Changing a minibinder against CoA pyrophosphatase

The target is CoA pyrophosphatase from Alteromonadaceae.

Target sequence: MQKAEFLARFHSAPPLQPVPDHPLRKSGRSAAVLIPVVTHSNAISVLFTERAKHLKHHPGQVSFPGGKHEPDDPSLAHTAKREAWEEIALPDSHISIIGQLPPYRTISGFAMTAFVATVEPGFTLIPDGNEVSNTFEVPLSYLIKPEHYQTEYITRAGHTYPVYFIPWQDKMIWGATAALMNSLASIFTDNA

Starting binder sequence: QISEFEIFYLRVIRRLNSSRLFRGFIEDYLGLDVSELDENSTIEDIQEFFRKHGKEKYVEYLQ

The predicted pose of the binder on its target:
């Protein structure tokens, strides 16, 4: 899939359904992530970060660049780009935000907004070393195939929820990252 | 104590039966040296690796 087809399909897609209704959370914190779609000339890919292995929670977790909204951020889109710069030095000049996915509430209680962006190639990434140890790219053609998704089910208070795992080589994409990728991938799947 | 996430992760890797993903879990998630394992390592080899390295809690999830 080339850049032009990706953009045409993304903008032509029916609106994705929002995350299911949840009890009011007036004091909840907002977070933003960037889904970086790197537009290589012959193929497109999605860029991921890998959490530093010395951290106590979720060492080595695969994520999108992103983080909490800060008071000086004029928007959540700015939050996503600021975190991408801080975590991996992804330059703002290469980023074009093309839209966002429906709001997603993490199990931890954050209201997450995921911005889909095209990223022009020709950048050099520098993981910060404290929060992010590595980056890698996965072909979009791999990520849109349902056969590459593994589903487990969690039960809470009598309700059953899917959780997704996307294996790639020796890496595992899971949690909120896999859920967001599944939501984006649904735009490009005609029939499972 | 094994987390619900770890149970799901191991079930997925076991279902896929991928030595590569097991070595990824051991090296990247657990932070352990995987040099004694390779692409030909069996489930029994992985179970013994867990026992040797004080990770016996994971063994039952490889059945």
């Amino acid at each position: 899939m080339q850049k032009a087809e990706f953009l045409a399909r993304f903008h032509s897609a029916p609106p994705l359904q929002p995350v299911p209704d949840h009890p009011l959370r007036k004091s909840g914190r907002s977070a933003a992530v960037l889904i970086p779609v790197v537009t290589h000339s012959n193929a497109i890919s999605v860029l991921f970060t890998e959490r530093a292995k010395h951290l106590k929670h979720h060492p080595g977790q695969v994520s999108f660049p992103g983080g909490k909204h800060e008071p000086d951020d004029p928007s959540l889109a700015h939050t996503a780009k600021r975190e991408a710069w801080e975590e991996i030095a992804l330059p703002d000049s290469h980023i074009s935000i093309i839209g966002q996915l429906p709001p997603y509430r993490t199990i931890s209680g954050f209201a997450m907004t995921a911005f889909v962006a095209t990223v022009e190639p020709g950048f050099t990434l520098i993981p910060d070393g404290n929060e992010v140890s590595n980056t890698f790219e996965v072909p979009l053609s791999y990520l849109i195939k349902p056969e590459h998704y593994q589903t487990e089910y969690i039960t809470r208070a009598g309700h059953t929820y899917p959780v997704y795992f996307i294996p790639w080589q020796d890496k595992m994409i899971w949690g909120a990252t896999a859920a967001l990728m599944n939501s984006l991938a649904s735009i490009f799947t005609d029939n499972a | 104590q094994i987390s619900e996430f770890e149970i799901f992760y191991l079930r997925v890797i076991r279902r896929l039966n991928s030595s590569r993903l097991f070595r990824g879990f051991i090296e990247d998630y657990l932070g352990l040296d995987v040099s004694e394992l390779d692409e030909n390592s069996t489930i029994e080899d992985i179970q013994e690796f867990f026992r040797k390295h004080g990770k016996e809690k994971y063994v039952e999830y490889l059945q």

Every structure and every verdict on binding here comes from a prediction, not a measurement.

What happens with F8V/V12L/L21F? In the binder's first helix, F8 lies against target E152, Y153, I154, V163 and F165, and V12 against Q150, E152 and F165; in its second, L21 meets target P167 and D170. The mutant scores below the starting design and is dropped. V8 no longer reaches target Y153 or V163, while L12 and F21 trade target E152 and D170 for M172. Binder E4 also loses its salt bridge to target R156. The smaller side chain at position 8 may cover the strands less well, but no change is isolated.

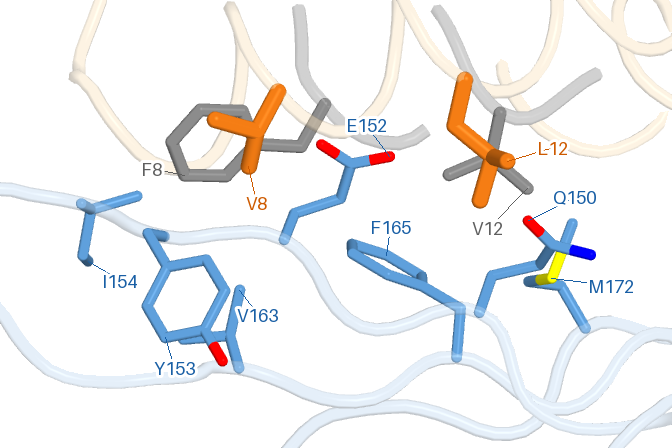
F8V and V12L near target Q150, E152, I154 and F165, with old side chains gray, new ones orange and target residues blue. These views use one predicted model apiece and draw its polar contacts as dashes; the description keeps to bonds found in a majority of the models.

How does E27R fare, given that E27, in the second helix, sits near the similarly negative target D170? By the model, this mutant is more likely to bind, and it becomes the best design so far. R27 forms a salt bridge with D170. Turning repulsion into attraction probably outweighs the arginine's closeness to the positive target residues K53 and K171.

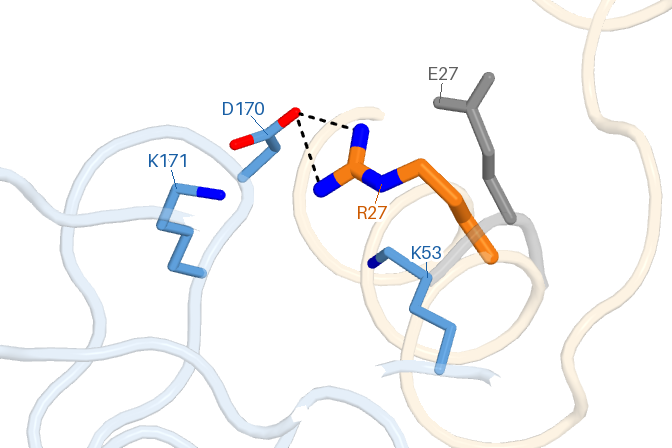
E27R beside target K53, D170 and K171.

With R27 carried forward, what does E4D/F5I/R27H do? Binder E4 touches target I154 and pairs with R156, F5 rests on target F165 and W174, and R27 pairs with target D170. The mutant scores far below the best design so far. The model cannot place it reliably, so its contacts are unknown. A shorter acid, a missing aromatic ring and a mostly uncharged histidine could each contribute.

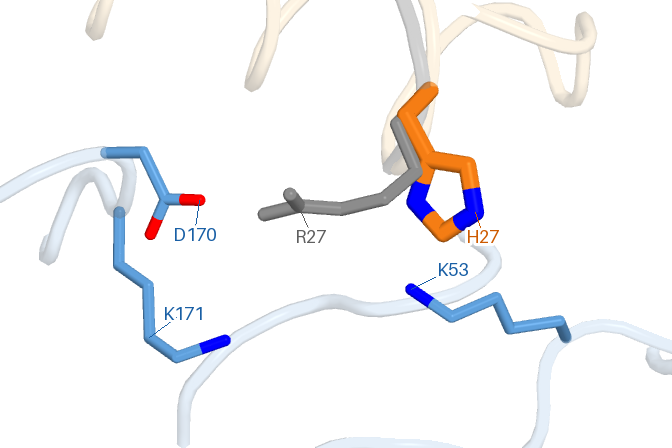
R27H, overlaid on the earlier design's pose, near target K53, D170 and K171.

What comes of Y9W/Y29Q/T42S? Binder Y9 contacts target F165 and M172, Y29 grazes target P59, and the loop residue T42 has no consistent partner. The mutant scores about level with the best design so far and is not kept. W9 retains the tyrosine's partners and adds target W174, while binder F8 loses target V163. Position 9 seems to have room for a larger ring, though added contact need not bring a gain.

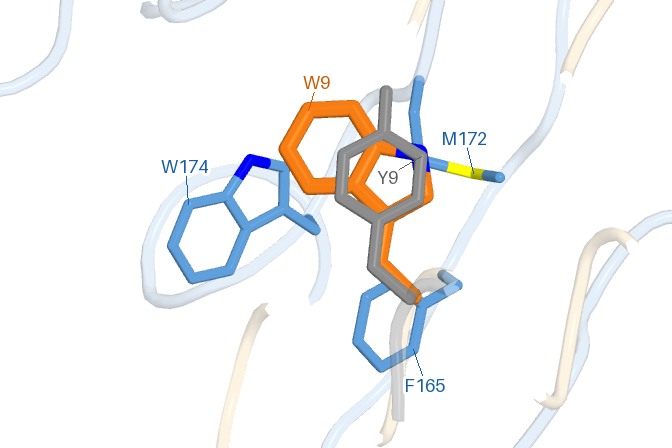
Y9W with target F165, M172 and W174.

Where does S3P/E4L/V12I land? Binder S3 lies in a loop without steady contact, E4 engages target I154 and R156, and V12 sits on target Q150, E152 and F165. The model finds binding about as likely as before, and the changes are set aside. I12 keeps the same partners; L4 keeps I154 but gives up the salt bridge. Elsewhere, binder Y29 gains a hydrogen bond to target W174, and binder L21 loses a contact with target M172. The bridge may be dispensable, or gains and losses may cancel.

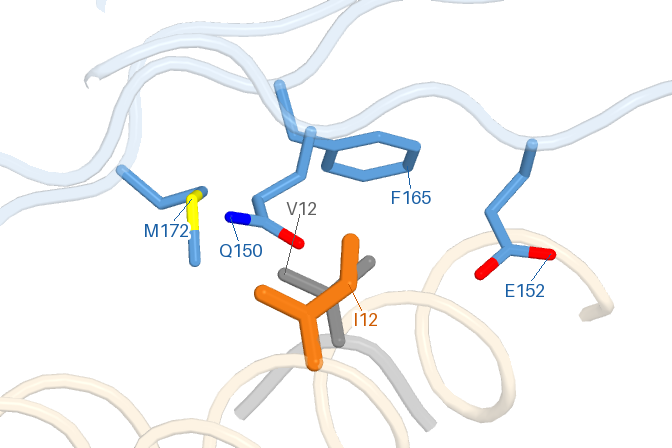
V12I among target Q150, E152, F165 and M172.

Does L30V matter, at a second-helix position with no lasting target contact? The score hardly moves, and L30 stays. Valine makes no steady contact either, which probably explains the indifference.

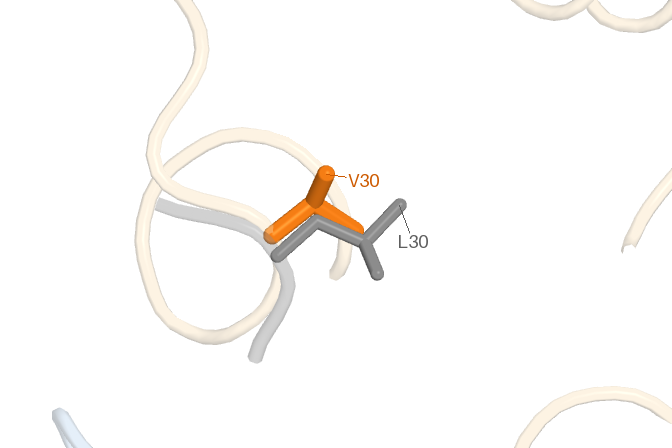
L30V, with no target residue close enough to draw.

What about R11K/R15I/R27A? Binder R11 and R15 both form salt bridges with target E152, R15 also hydrogen-bonds to target Q150, and R27 pairs with target D170. This mutant is far less likely to bind, by the model. No dependable pose emerges from which to read new contacts. Isoleucine and alanine cannot form salt bridges, so lost charge pairing on both helices is a plausible cause, although the blame cannot be divided.

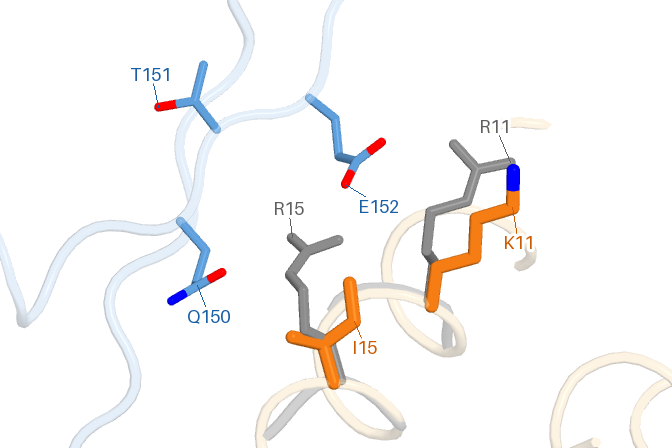
R15I and R11K, superimposed on the earlier design's pose, near target Q150, T151 and E152.

How does the model respond to I2V, in a binder loop that has no stable contact with the target? The two designs score much alike, so I2 remains. V2 also finds no partner, suggesting that one carbon fewer here means little to the interface.

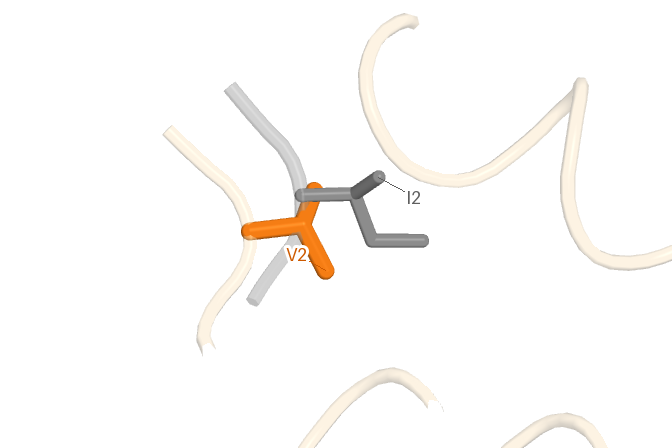
I2V, with no target residue in drawing range.

What does R11Q do on its own, where the binder's arginine pairs with target E152? It scores below the best design so far. Q11 holds no steady contact with the target. Glutamine is polar but shorter and neutral, so this single change suggests that the arginine's charge, reach or both are useful opposite E152.

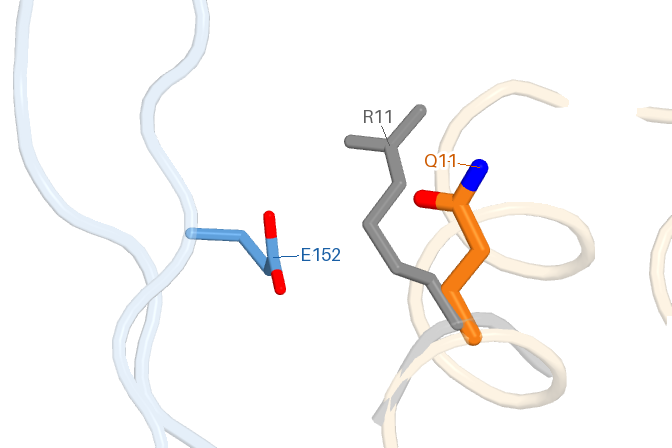
R11Q opposite target E152.

What is the effect of G24V, at a second-helix glycine that only brushes target D170? Binding becomes less likely, by the model, and G24 is retained. V24 still only skims D170, while binder L21 loses target P167 and M172, and binder F8 loses target V163. The branched side chain may nudge the helix out of position, spoiling nearby packing without adding its own.

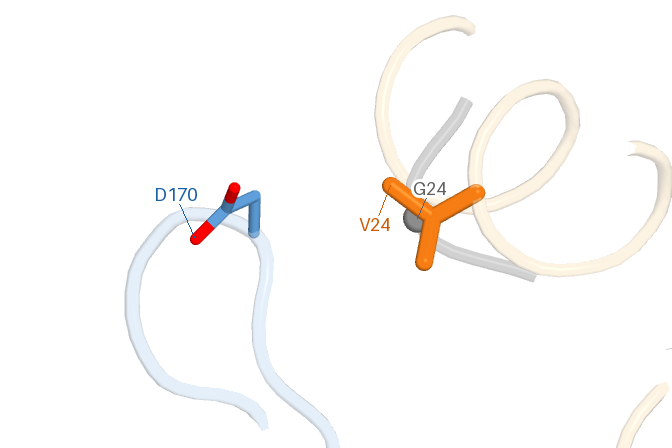
G24V next to target D170.

How does R20Q/L21F/R27Y compare? Binder R20 lies against target Q169 and D170, L21 against target P167, D170 and M172, and R27 bridges to D170. The mutant scores below the best design so far. Q20 keeps only a faint touch on its partners, F21 retains just P167, and Y27 leans on target K53 with no salt bridge. Binder D28 picks up target G60. A looser hold on the target loop around D170 is the likely cost, and any of the changes could contribute.

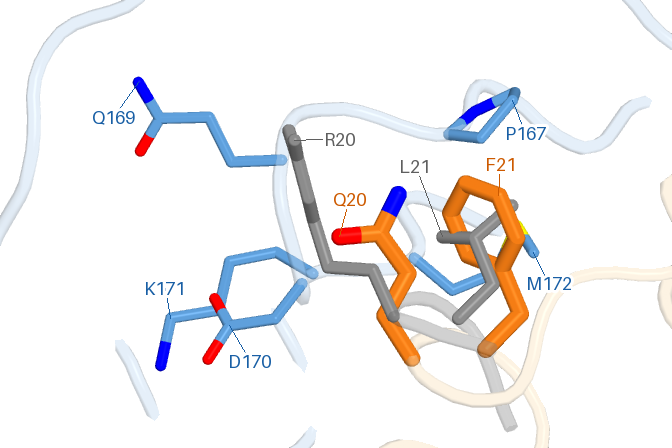
L21F and R20Q by target P167, Q169, D170 and M172.

What follows from F5D/R11E/L16F? Along the first helix, F5 contacts target F165 and W174, R11 pairs with target E152, and L16 touches target Q150 and P167. The score falls far below that of the best design so far, and the mutant's placement is too uncertain to give contacts. In the old pose, D5 would put a charge against aromatic rings, E11 would face another acid, and F16 might crowd its site. Any of these could explain the fall.

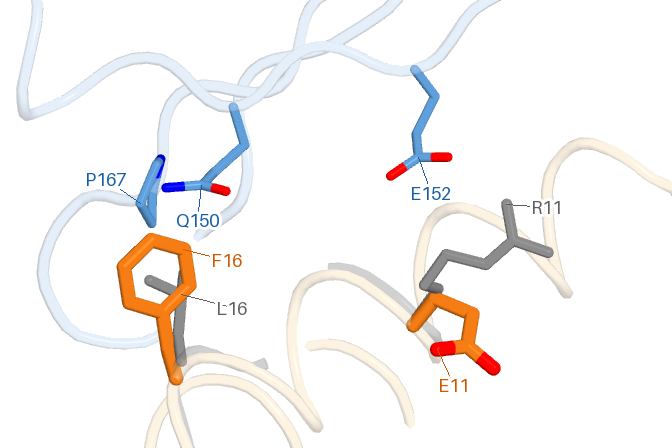
L16F and R11E, laid over the earlier design's pose, with target Q150, E152 and P167.

How does R15S/L21Y/G24L turn out? Binder R15 bonds with target Q150 and E152, L21 rests on target P167, D170 and M172, and G24 lightly touches D170. By the model, the mutant is far less likely to bind. Some new contacts look attractive: Y21 hydrogen-bonds to the backbone of target W168, Q169 and K171, and L24 presses on D170. However, S15 scarcely reaches Q150 and has no bridge to E152, and the unchanged binder R27 loses its bridge to D170. The lost charge pairs probably outweigh the new bonds.

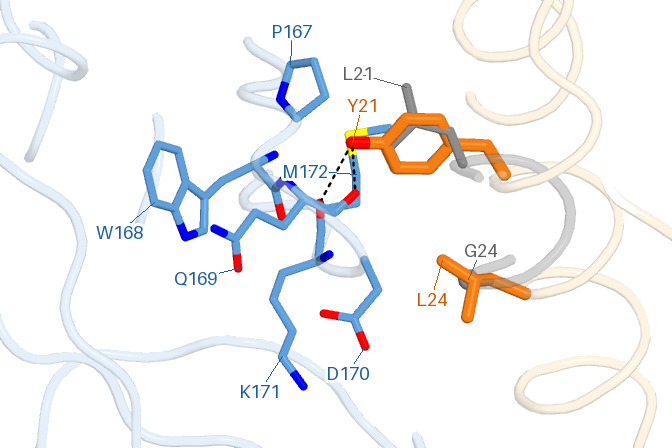
L21Y and G24L along target P167 through M172.

What does the model make of F5L/R27K/Y29I? Binder F5 sits on target F165 and W174, R27 pairs with target D170, and Y29 just reaches target P59. The mutant scores far below the best design so far. K27 preserves the salt bridge and I29 meets target G60, but L5 keeps only W174. Binder F8 also loses target E152 and F165, and binder R15 its hydrogen bond to target Q150. The first helix appears less well seated, perhaps for want of the ring at position 5, though that change is not tested alone.

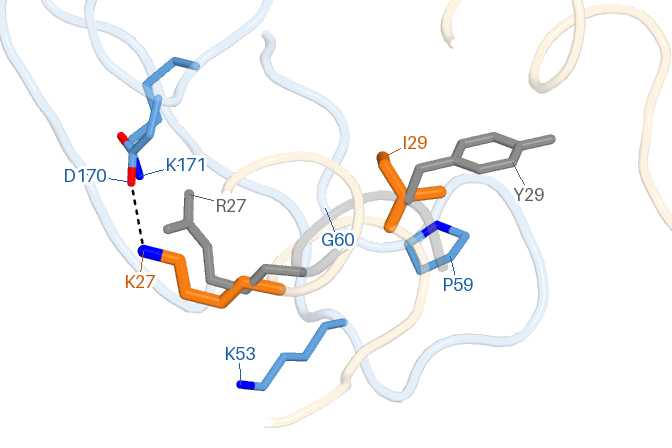
R27K and Y29I near target K53, P59, G60 and D170.

What results from S3P/S19A/E56D? These binder residues lie in a loop, the second helix and the fourth helix, respectively, and none steadily contacts the target. The mutant scores above the best design so far and takes its place. The new residues have no steady contacts either, but binder Y29 gains a hydrogen bond to target W174, while binder F8 loses target V163. That bond also appears in the earlier mutant carrying S3P, which brings no gain, so the contacts do not settle the cause.

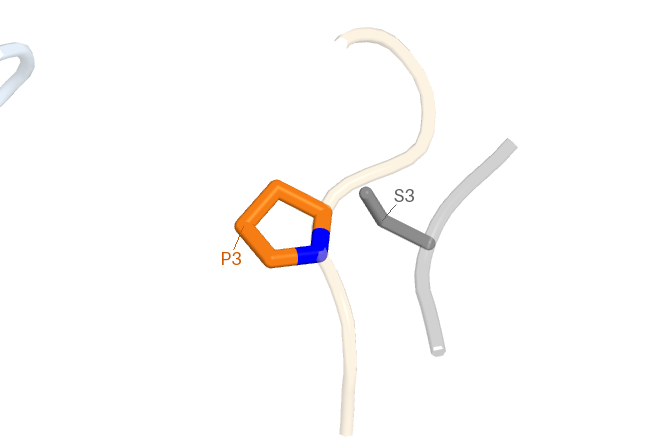
S3P, with no target residue near enough to show.

On that new background, does E39N make a difference, at a binder loop position lacking regular target contact? The predicted likelihood of binding is essentially unchanged, and E39 stays. N39 is likewise unengaged, so this charge probably matters little to the interface.

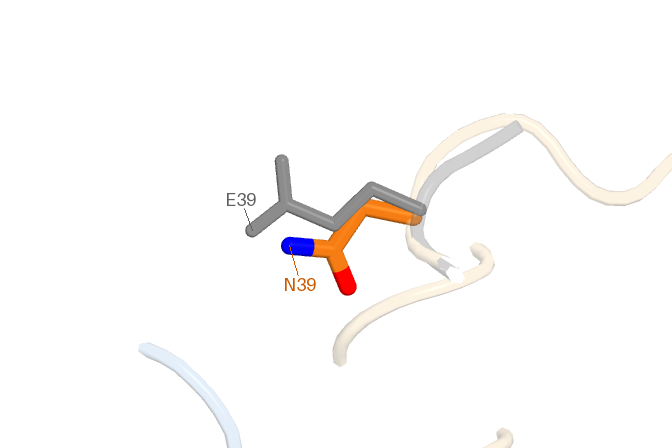
E39N, with no target residue nearby to draw.

The best design overall carries S3P/S19A/E27R/E56D. It scores far above the start, and its interface is predicted with confidence.

Final binder sequence: QIPEFEIFYLRVIRRLNSARLFRGFIRDYLGLDVSELDENSTIEDIQEFFRKHGKDKYVEYLQ

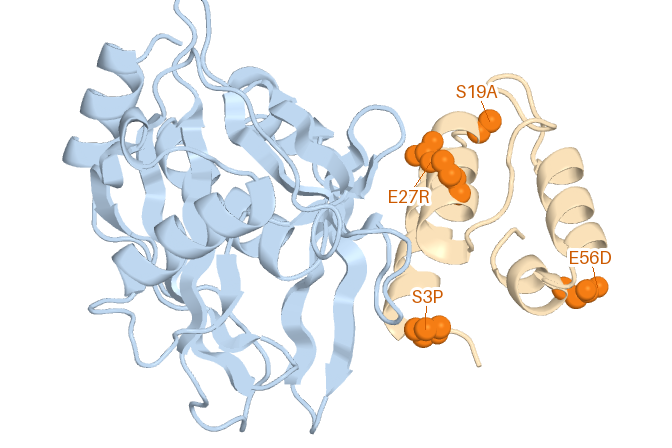
The whole final complex, with the target pale blue, the binder pale orange and the side chains changed by S3P/S19A/E27R/E56D as orange spheres.

Against this target, the predictions favor a first helix that lays aromatic and aliphatic side chains across the strands and adjoining loops. In the final design, binder F5 meets target H58 and W174, F8 covers target E152 to I154 and F165, Y9 meets target F165 and M172, and V12 and L16 flank target Q150. Tryptophan at 9 and isoleucine at 12 appear tolerated. Arginines at binder positions 11 and 15 suit target E152, although only the R15 bridge features in the final model; the bridge from binder E4 to target R156 seems less essential.

On the second helix, the predictions favor arginine over glutamate at 27, facing target D170, and glycine over valine at 24. Binder R20 and L21 hold the target stretch from P167 to D170, D28 pairs with target K53, and Y29 hydrogen-bonds to target W174. The model disfavors mutants that remove the rings at 5 or 8, put a ring at 21, or strip the positive charge from 11, 15 or 27, though most of that evidence comes from changes made in combination.